A nanobody and its mutants against a YqcC-like protein

The target was a YqcC-like domain-containing protein from Gammaproteobacteria: MSHNLHIALAEILMDVEKELRELRLWECDALPEAALLSQQPFAIDTMSFPQWLQFIFLPRMYTLVEQQLPLPGNCGIAPMAEQYFAPLSLNTSPLIDHLQQIDRLLTRS

The starting binder was this nanobody, numbered sequentially along its chain: QLQLVESGGGLVQAGGSMRLSCAASRNIDGYFFGWHRQAPGKQRELVAKIFIDLTGYADSVKGRFTISRDNTKNTVYLQMNSLKVEDTAVYYCAASDFLTGEEYWGQGTQVTVSS

Structure prediction before any mutation:
């Protein structure tokens, strides 16, 4: 039986997008141009964490999967999600679970 | 380890144009790229930034500078038009890993705009 890290990742990425849409965190408008001028990790000074997932993380990860390119060997995005969502009254357990799966999948390599 | 080498700097008359290049030692798709500049006696400032198709510019250069990339050459460019004396600075190329935030910097290239 062959293992394909890219297939496993693709399924989890689609689940992340699904959860963002179900939580109404998926935006229709493009990022403001100024949001890219961040000088902080995850652009936390210029965009929200859901915006970062939608406009930075997911598009890049989809490209890697679709083109079967080398995947990152380390990923730690679930802690950022836990910090962002902690004060909010949203049921984000499924979303955070998916991000934890991505962290484990990529960090094992 | 990502290595960055800037080129294209020099002396130019006010109102002129110049193009800076930043050659990367490997594929650039996983990195934010930015051009920063530092004038004598001033703090370094971010001028332009690019990630894949997303771009952003400081107000001081909007409409005059254009950041772009050529993925096949692993190179990021800064096209500078309508140059002013106040654009005189050392220009640095910088990259950050989109996922970890690890930063890499070039050594800088001098741009001097004479009146």

All structures and binding effects described here came from computational prediction, and none was measured.

1. The first mutant carried Leu54→Ile in the binder's CDR2 loop, where the leucine rested against the target's Leu36. The outcome was a predicted loss of binding, and the starting design remained the parent. The mutant could not be placed on the target with confidence. Isoleucine is as hydrophobic as leucine but branches closer to the backbone, so shape may have been the problem.

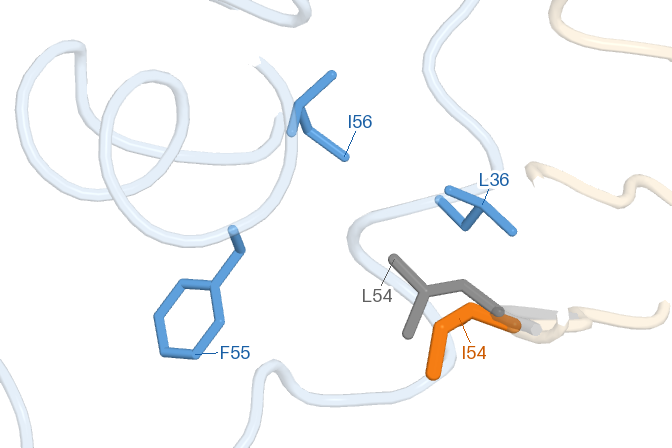
Leu54→Ile is overlaid on the parent's pose near target Leu36, Phe55 and Ile56, with the old side chain gray, the new one orange and target residues blue. Only one of the repeated predictions is pictured each time, with dashes for its possible hydrogen bonds; the text follows the consensus of the predictions, so the two can differ.

2. Ile52→Thr changed a CDR2 residue that only grazed the target's Arg60. With threonine in place, predicted binding was stronger, and this mutant became the parent. Thr52 made no lasting contact with the target, so direct contacts did not explain the gain. A smaller, more polar side chain may simply have been easier to accommodate beside the charged arginine.

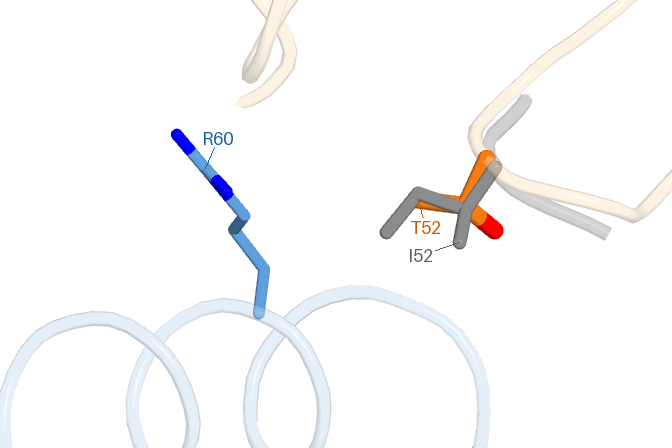
Ile52→Thr is shown beside the target's Arg60.

3. Gly56→Thr + Leu99→Asp altered two loops. Gly56 in CDR2 brushed the target's Glu33, Leu36 and Leu37, while Leu99 in CDR3 packed against its Phe57, Pro72 and Cys75. The binder was now predicted to bind far less readily, and the pair was dropped. No reliable pose emerged. Burying a carboxylate among nonpolar groups was probably costly, though the glycine replacement could also have contributed.

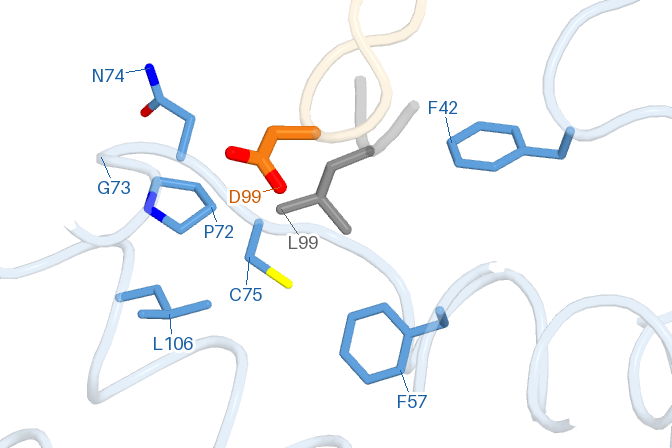
Leu99→Asp is overlaid on the parent's pose near target Phe57, Pro72 and Cys75.

4. Leu54→Tyr + Gly101→Ser replaced the leucine lying on the target's Leu36 and a CDR3 glycine that skimmed its Pro41 and Phe42. The binder ended up with much worse predicted binding, so the parent stayed. Its placement was uncertain. Both replacements added bulk, and either might have crowded the interface.

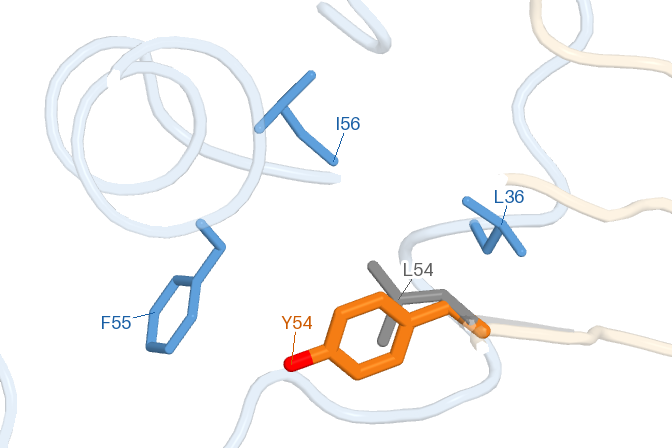
Leu54→Tyr is overlaid on the parent's pose near target Leu36, Phe55 and Ile56.

5. Thr100→Leu changed a CDR3 residue in light contact with the target's Phe42 and Asn74. Predicted affinity fell sharply, and threonine was kept. The mutant had no dependable pose. These target loops may have lacked room for a larger, purely nonpolar side chain, which suggests that a light contact need not mean a tolerant position.

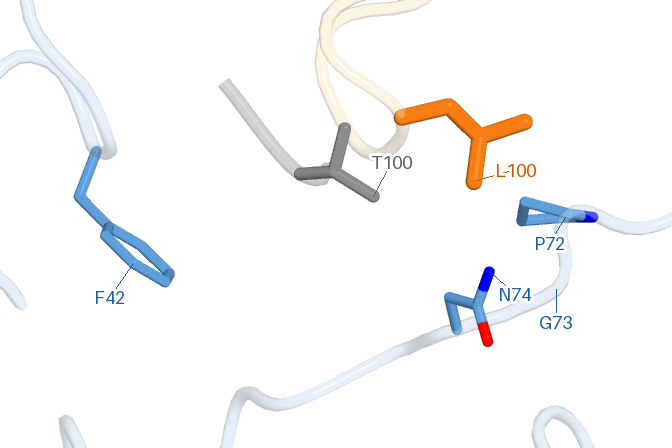
Thr100→Leu is shown with target Phe42, Pro72 and Asn74.

6. Thr55→Leu made the same exchange in CDR2, at a residue just within reach of the target's Glu33 and Leu36. The result was no real change in predicted binding, and the parent was retained. Leu55 touched the same residues just as lightly, so its extra hydrophobic surface apparently found little to cover.

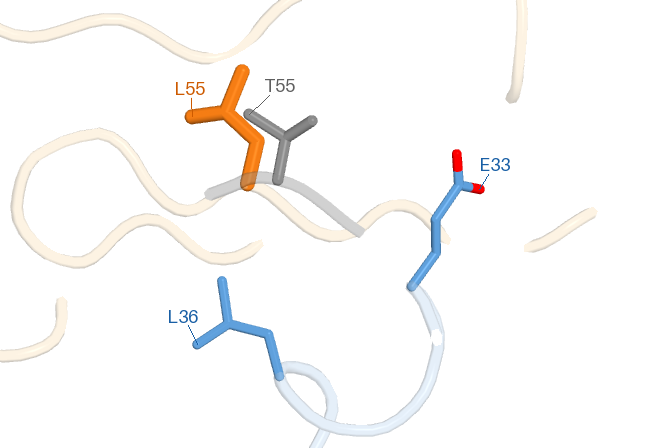
Thr55→Leu is shown with target Glu33 and Leu36.

7. Phe32→Met + Thr55→Lys removed a CDR1 ring that leaned on the target's Leu36 and Ile56, along with the threonine near its Glu33 and Leu36. With both in place, modelled binding was far weaker than the parent's, and neither was kept. The complex could not be modelled confidently. The flexible methionine, the new positive charge or their combination could have been responsible.

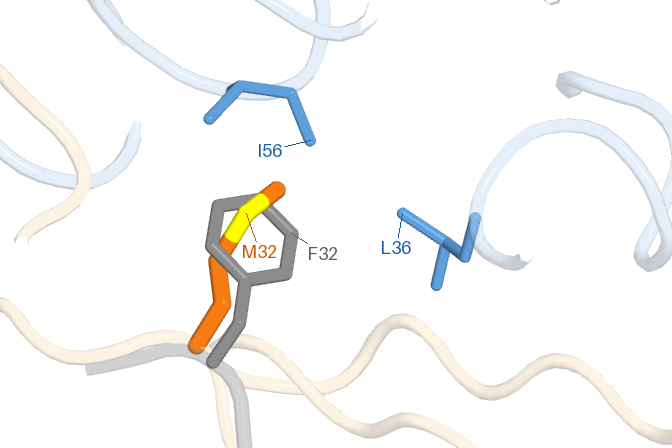
Phe32→Met is shown with target Leu36 and Ile56.

8. Gly30→Asn + Thr55→Ile replaced a CDR1 glycine that grazed the target's Arg60 and, again, the threonine near its Glu33 and Leu36. The binder was now expected to bind more readily, and it became the parent. Asn30 hydrogen-bonded to Arg60, while Ile55 stayed peripheral. The binder's Asp29 also regained a salt bridge to Arg60 seen in the starting design, and its Tyr57 made a backbone hydrogen bond to Glu33. Asparagine's amide oxygen is a good partner for arginine, making it the likelier source of the gain.

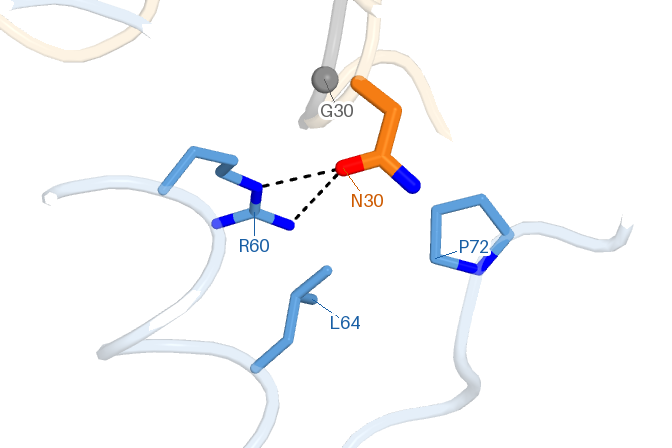
Gly30→Asn is shown with target Arg60, Leu64 and Pro72.

9. Lys49→Ile removed a CDR2 side chain that hydrogen-bonded to the backbone of the target's Ser38. The binder came out far worse in predicted binding, and lysine stayed. No trustworthy pose was found. Isoleucine's side chain cannot donate a hydrogen bond, so an anchor to this target loop was probably lost.

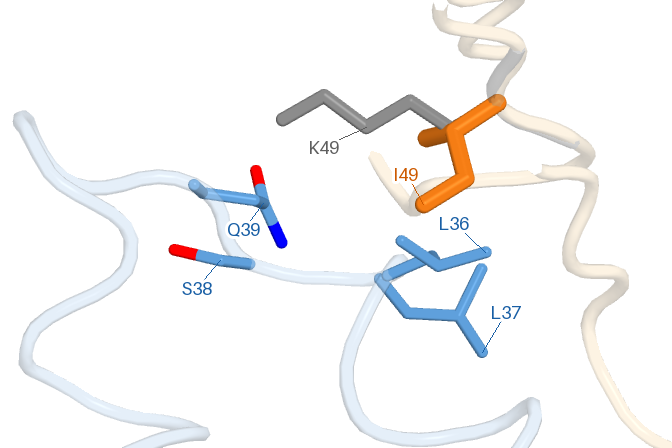
Lys49→Ile is overlaid on the parent's pose near target Leu36, Leu37, Ser38 and Gln39.

10. Ile55→Thr restored the original residue where isoleucine brushed the target's Glu33 and Leu36. Predicted affinity held steady, and the parent kept Ile55. Threonine made the same faint contacts, although the backbone hydrogen bond between binder Tyr57 and target Glu33 disappeared. Because this mutant still carried Asn30, it pointed to that residue as the useful half of the eighth mutant.

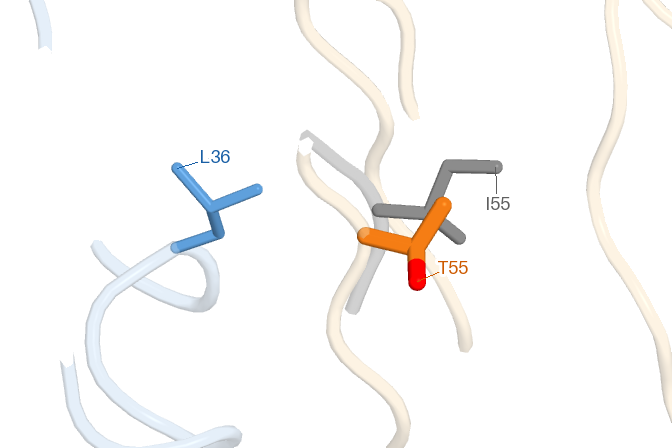
Ile55→Thr is shown beside the target's Leu36.

11. Phe51→Leu shortened a CDR2 side chain that lay against the target's Ile56 and Arg60. The outcome was a loss of predicted binding, so phenylalanine was retained. Leu51 reached Ile56 but no longer Arg60, and the binder's Asp29 lost its salt bridge. New packing of binder Thr52 on Arg60 and a backbone hydrogen bond between binder Leu99 and target Gly76 did not compensate. The ring may have helped to position the arginine.

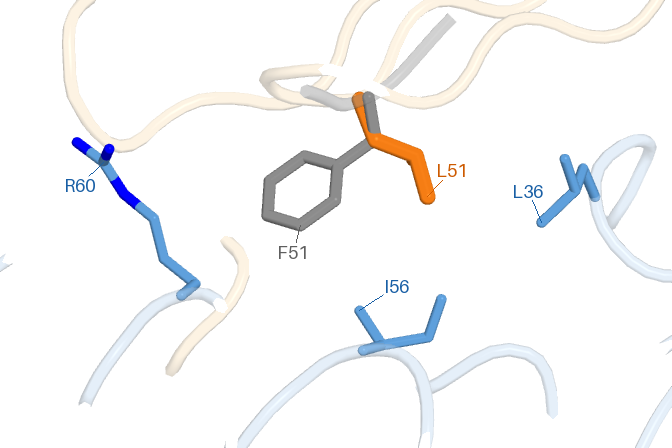
Phe51→Leu is shown with target Leu36, Ile56 and Arg60.

12. Phe98→Pro replaced the CDR3 ring that pressed on the target's Phe57 and Arg60. With proline in place, computed binding was far weaker, and the parent stood. The mutant's position was unresolved. Proline both removes aromatic surface and restricts the backbone, and either effect could have disrupted the loop's fit.

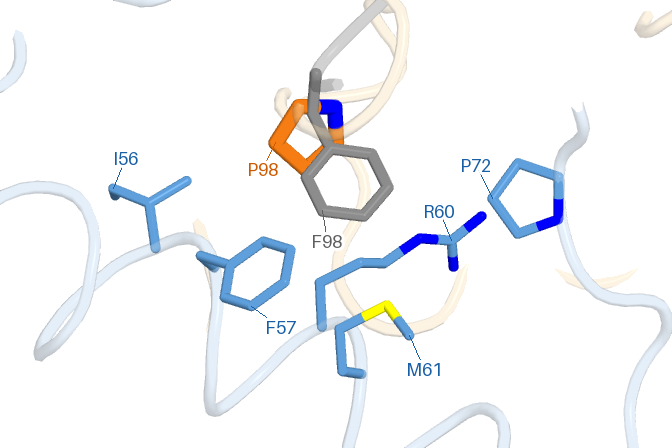
Phe98→Pro is shown with target Phe57, Arg60 and Met61.

13. Phe51→Ile + Leu99→Asn changed the ring on the target's Ile56 and Arg60 and the leucine among its Phe57, Pro72 and Cys75. The binder was now predicted to bind much less readily, and both replacements were discarded. There was no convincing pose to inspect. The loss fitted the earlier hints that position 51 preferred a ring and position 99 a nonpolar group, but their shares could not be separated.

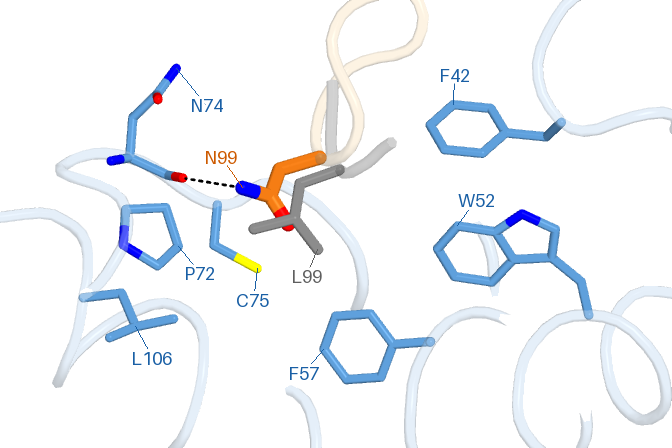
Leu99→Asn is shown with target Phe57, Pro72 and Cys75.

14. Phe32→Asn + Leu54→Ile replaced residues resting on the target's Ile56 and Leu36, respectively. The binder ended up binding worse in the prediction, leaving the parent unchanged. Ile54 still packed against Leu36, but Asn32 found no stable partner. The binder also lost its Asp29 salt bridge and the packing of Leu46 and Phe51 on target Leu37 and Ile56, while its Lys49, Thr52 and Leu99 gained contacts with target Leu37, Arg60 and Gly76. A polar residue at 32 may have unsettled the interface, though Leu54→Ile had already been unfavorable alone.

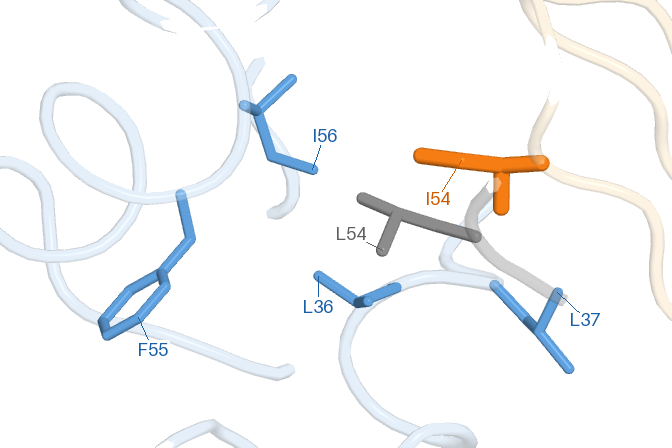
Leu54→Ile is shown with target Leu36, Leu37, Phe55 and Ile56.

15. Asp29→Trp + Lys49→Ala removed two charges. Asp29 in CDR1 packed against the target's Arg60 and formed a salt bridge with it, while Lys49 bonded to the backbone of target Ser38. Expected affinity dropped steeply, and the pair was rejected. No pose was well supported. Neither new side chain could reproduce the old polar interaction, which plausibly accounted for the loss.

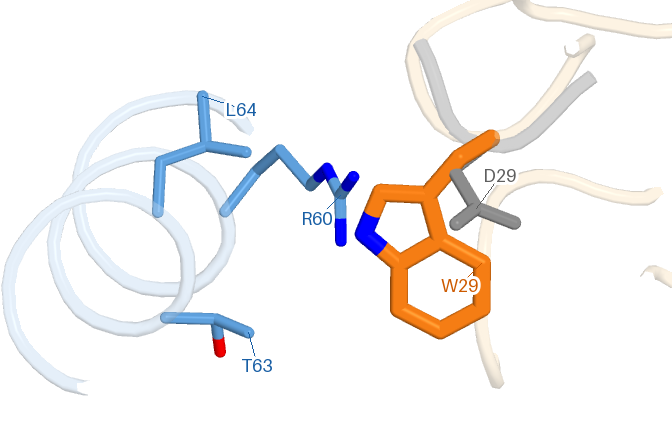
Asp29→Trp is overlaid on the parent's pose near target Arg60, Thr63 and Leu64.

16. Gly56→Asp + Phe98→Ile changed the glycine skimming the target's Glu33, Leu36 and Leu37 and the ring on its Phe57 and Arg60. The outcome was a large predicted loss of binding, and the parent carried on. The binding geometry was uncertain. Aspartate might have repelled Glu33, and isoleucine might have covered too little of the surface under the ring.

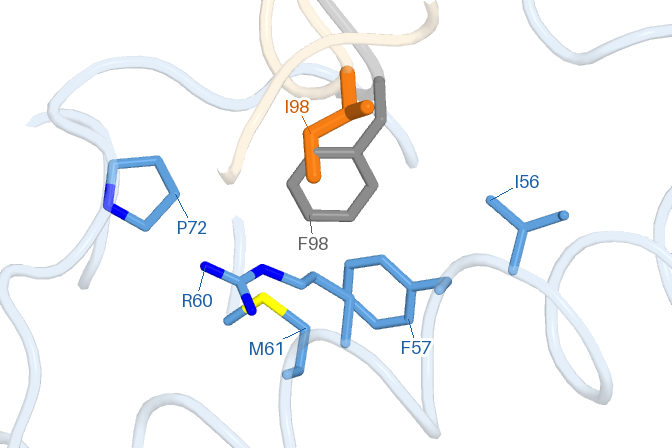
Phe98→Ile is overlaid on the parent's pose near target Phe57, Arg60 and Met61.

17. Phe32→Leu exchanged the CDR1 ring lying on the target's Ile56 for a smaller, branched side chain. With leucine in place, predicted binding was far stronger, and this mutant became the parent. Leu32 packed against the target's Trp52. The binder's Leu99 gained a backbone-to-backbone hydrogen bond with target Gly76, and its Glu103 settled against target Pro41. Leucine's compact, nonpolar shape may have let the surfaces fit more closely. Methionine and asparagine, both tried here only alongside other replacements, lack that combination of branching and hydrophobicity.

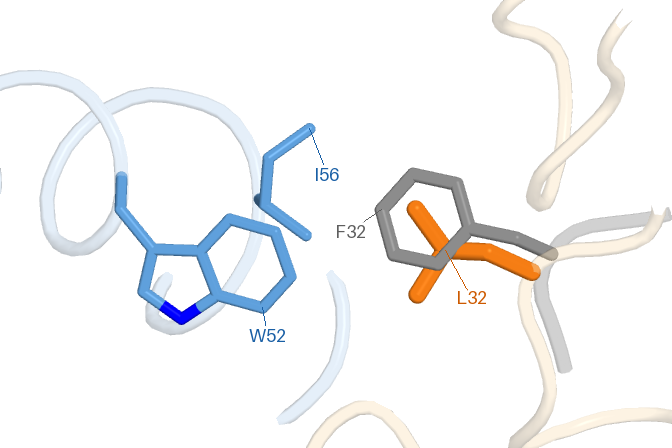
Phe32→Leu is shown with target Trp52 and Ile56.

18. Leu99→Ile moved the branch point of the CDR3 residue that sat among the target's Phe57, Pro72 and Cys75 and bonded to its Gly76. The binder was now modelled as binding less readily, so leucine stayed. Ile99 kept the packing but lost the backbone bond. Binder Thr100 stopped packing on target Asn74, while binder Leu46 and Lys49 traded some packing for hydrogen bonds. Branching next to the backbone probably nudged CDR3 out of alignment.

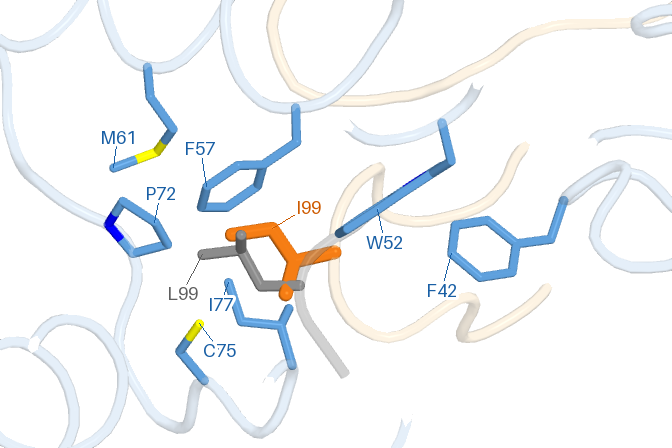
Leu99→Ile is shown with target Phe57, Pro72 and Cys75.

19. Thr52→Pro replaced the CDR2 threonine, which in this parent lightly touched the target's Arg60. Predicted affinity ended up lower, and threonine was kept. Pro52 packed against Arg60, but the binder's Asp29 lost its salt bridge to that residue. The same trade had appeared in mutants 11 and 14, suggesting that packing from position 52 was a poor substitute for the charge pair.

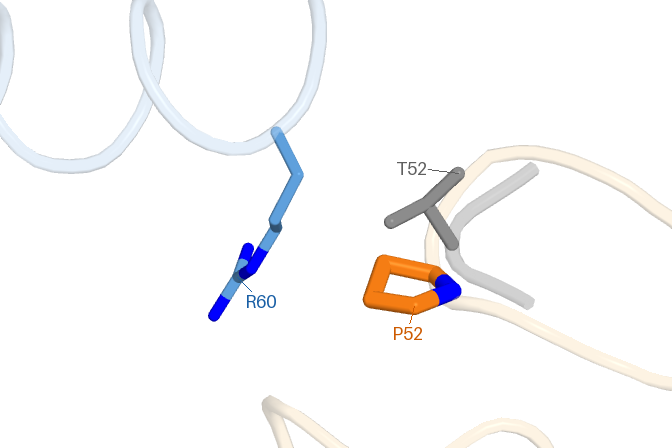
Thr52→Pro is shown beside the target's Arg60.

The best design overall was mutant 17, which carried Gly30→Asn + Phe32→Leu + Ile52→Thr + Thr55→Ile. It had a confidently modelled interface and was predicted to bind far better than the starting nanobody.

Its sequence was: QLQLVESGGGLVQAGGSMRLSCAASRNIDNYLFGWHRQAPGKQRELVAKIFTDLIGYADSVKGRFTISRDNTKNTVYLQMNSLKVEDTAVYYCAASDFLTGEEYWGQGTQVTVSS

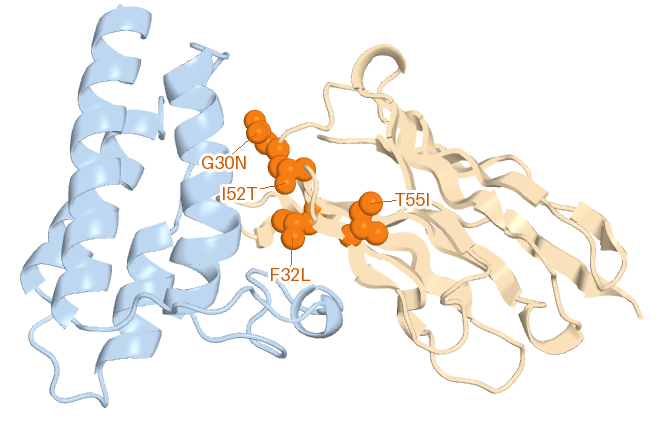
The final complex is shown with the target pale blue, the binder pale orange and the side chains that differ from the start as orange spheres.

Against this target, the predictions favored a hydrophobic core supplied by the binder's CDR3: aromatic Phe98 on target Trp52, Phe57, Arg60 and Met61, and Leu99 on target Phe57, Pro72 and Cys75, with its backbone bonded to Gly76. They also favored leucine at binder positions 32 and 54, facing target Trp52 and Leu36.

The target's Arg60 was best served by an acid at binder position 29, a hydrogen-bonding amide at 30 and an aromatic ring at 51, with a small polar residue at 52. Lysine was preferred at binder position 49 for its bond to the backbone of target Ser38, whereas position 55 accepted threonine, leucine or isoleucine.

The predictions argued against removing the binder's rings at 51 and 98 or its lysine at 49, and against leucine at 100 or proline at 52. Polar residues at 99 also fared badly, though they were tried only in pairs. Even isoleucine in place of leucine lowered predicted binding at 54 and 99, so side-chain shape appeared to matter along with hydrophobicity.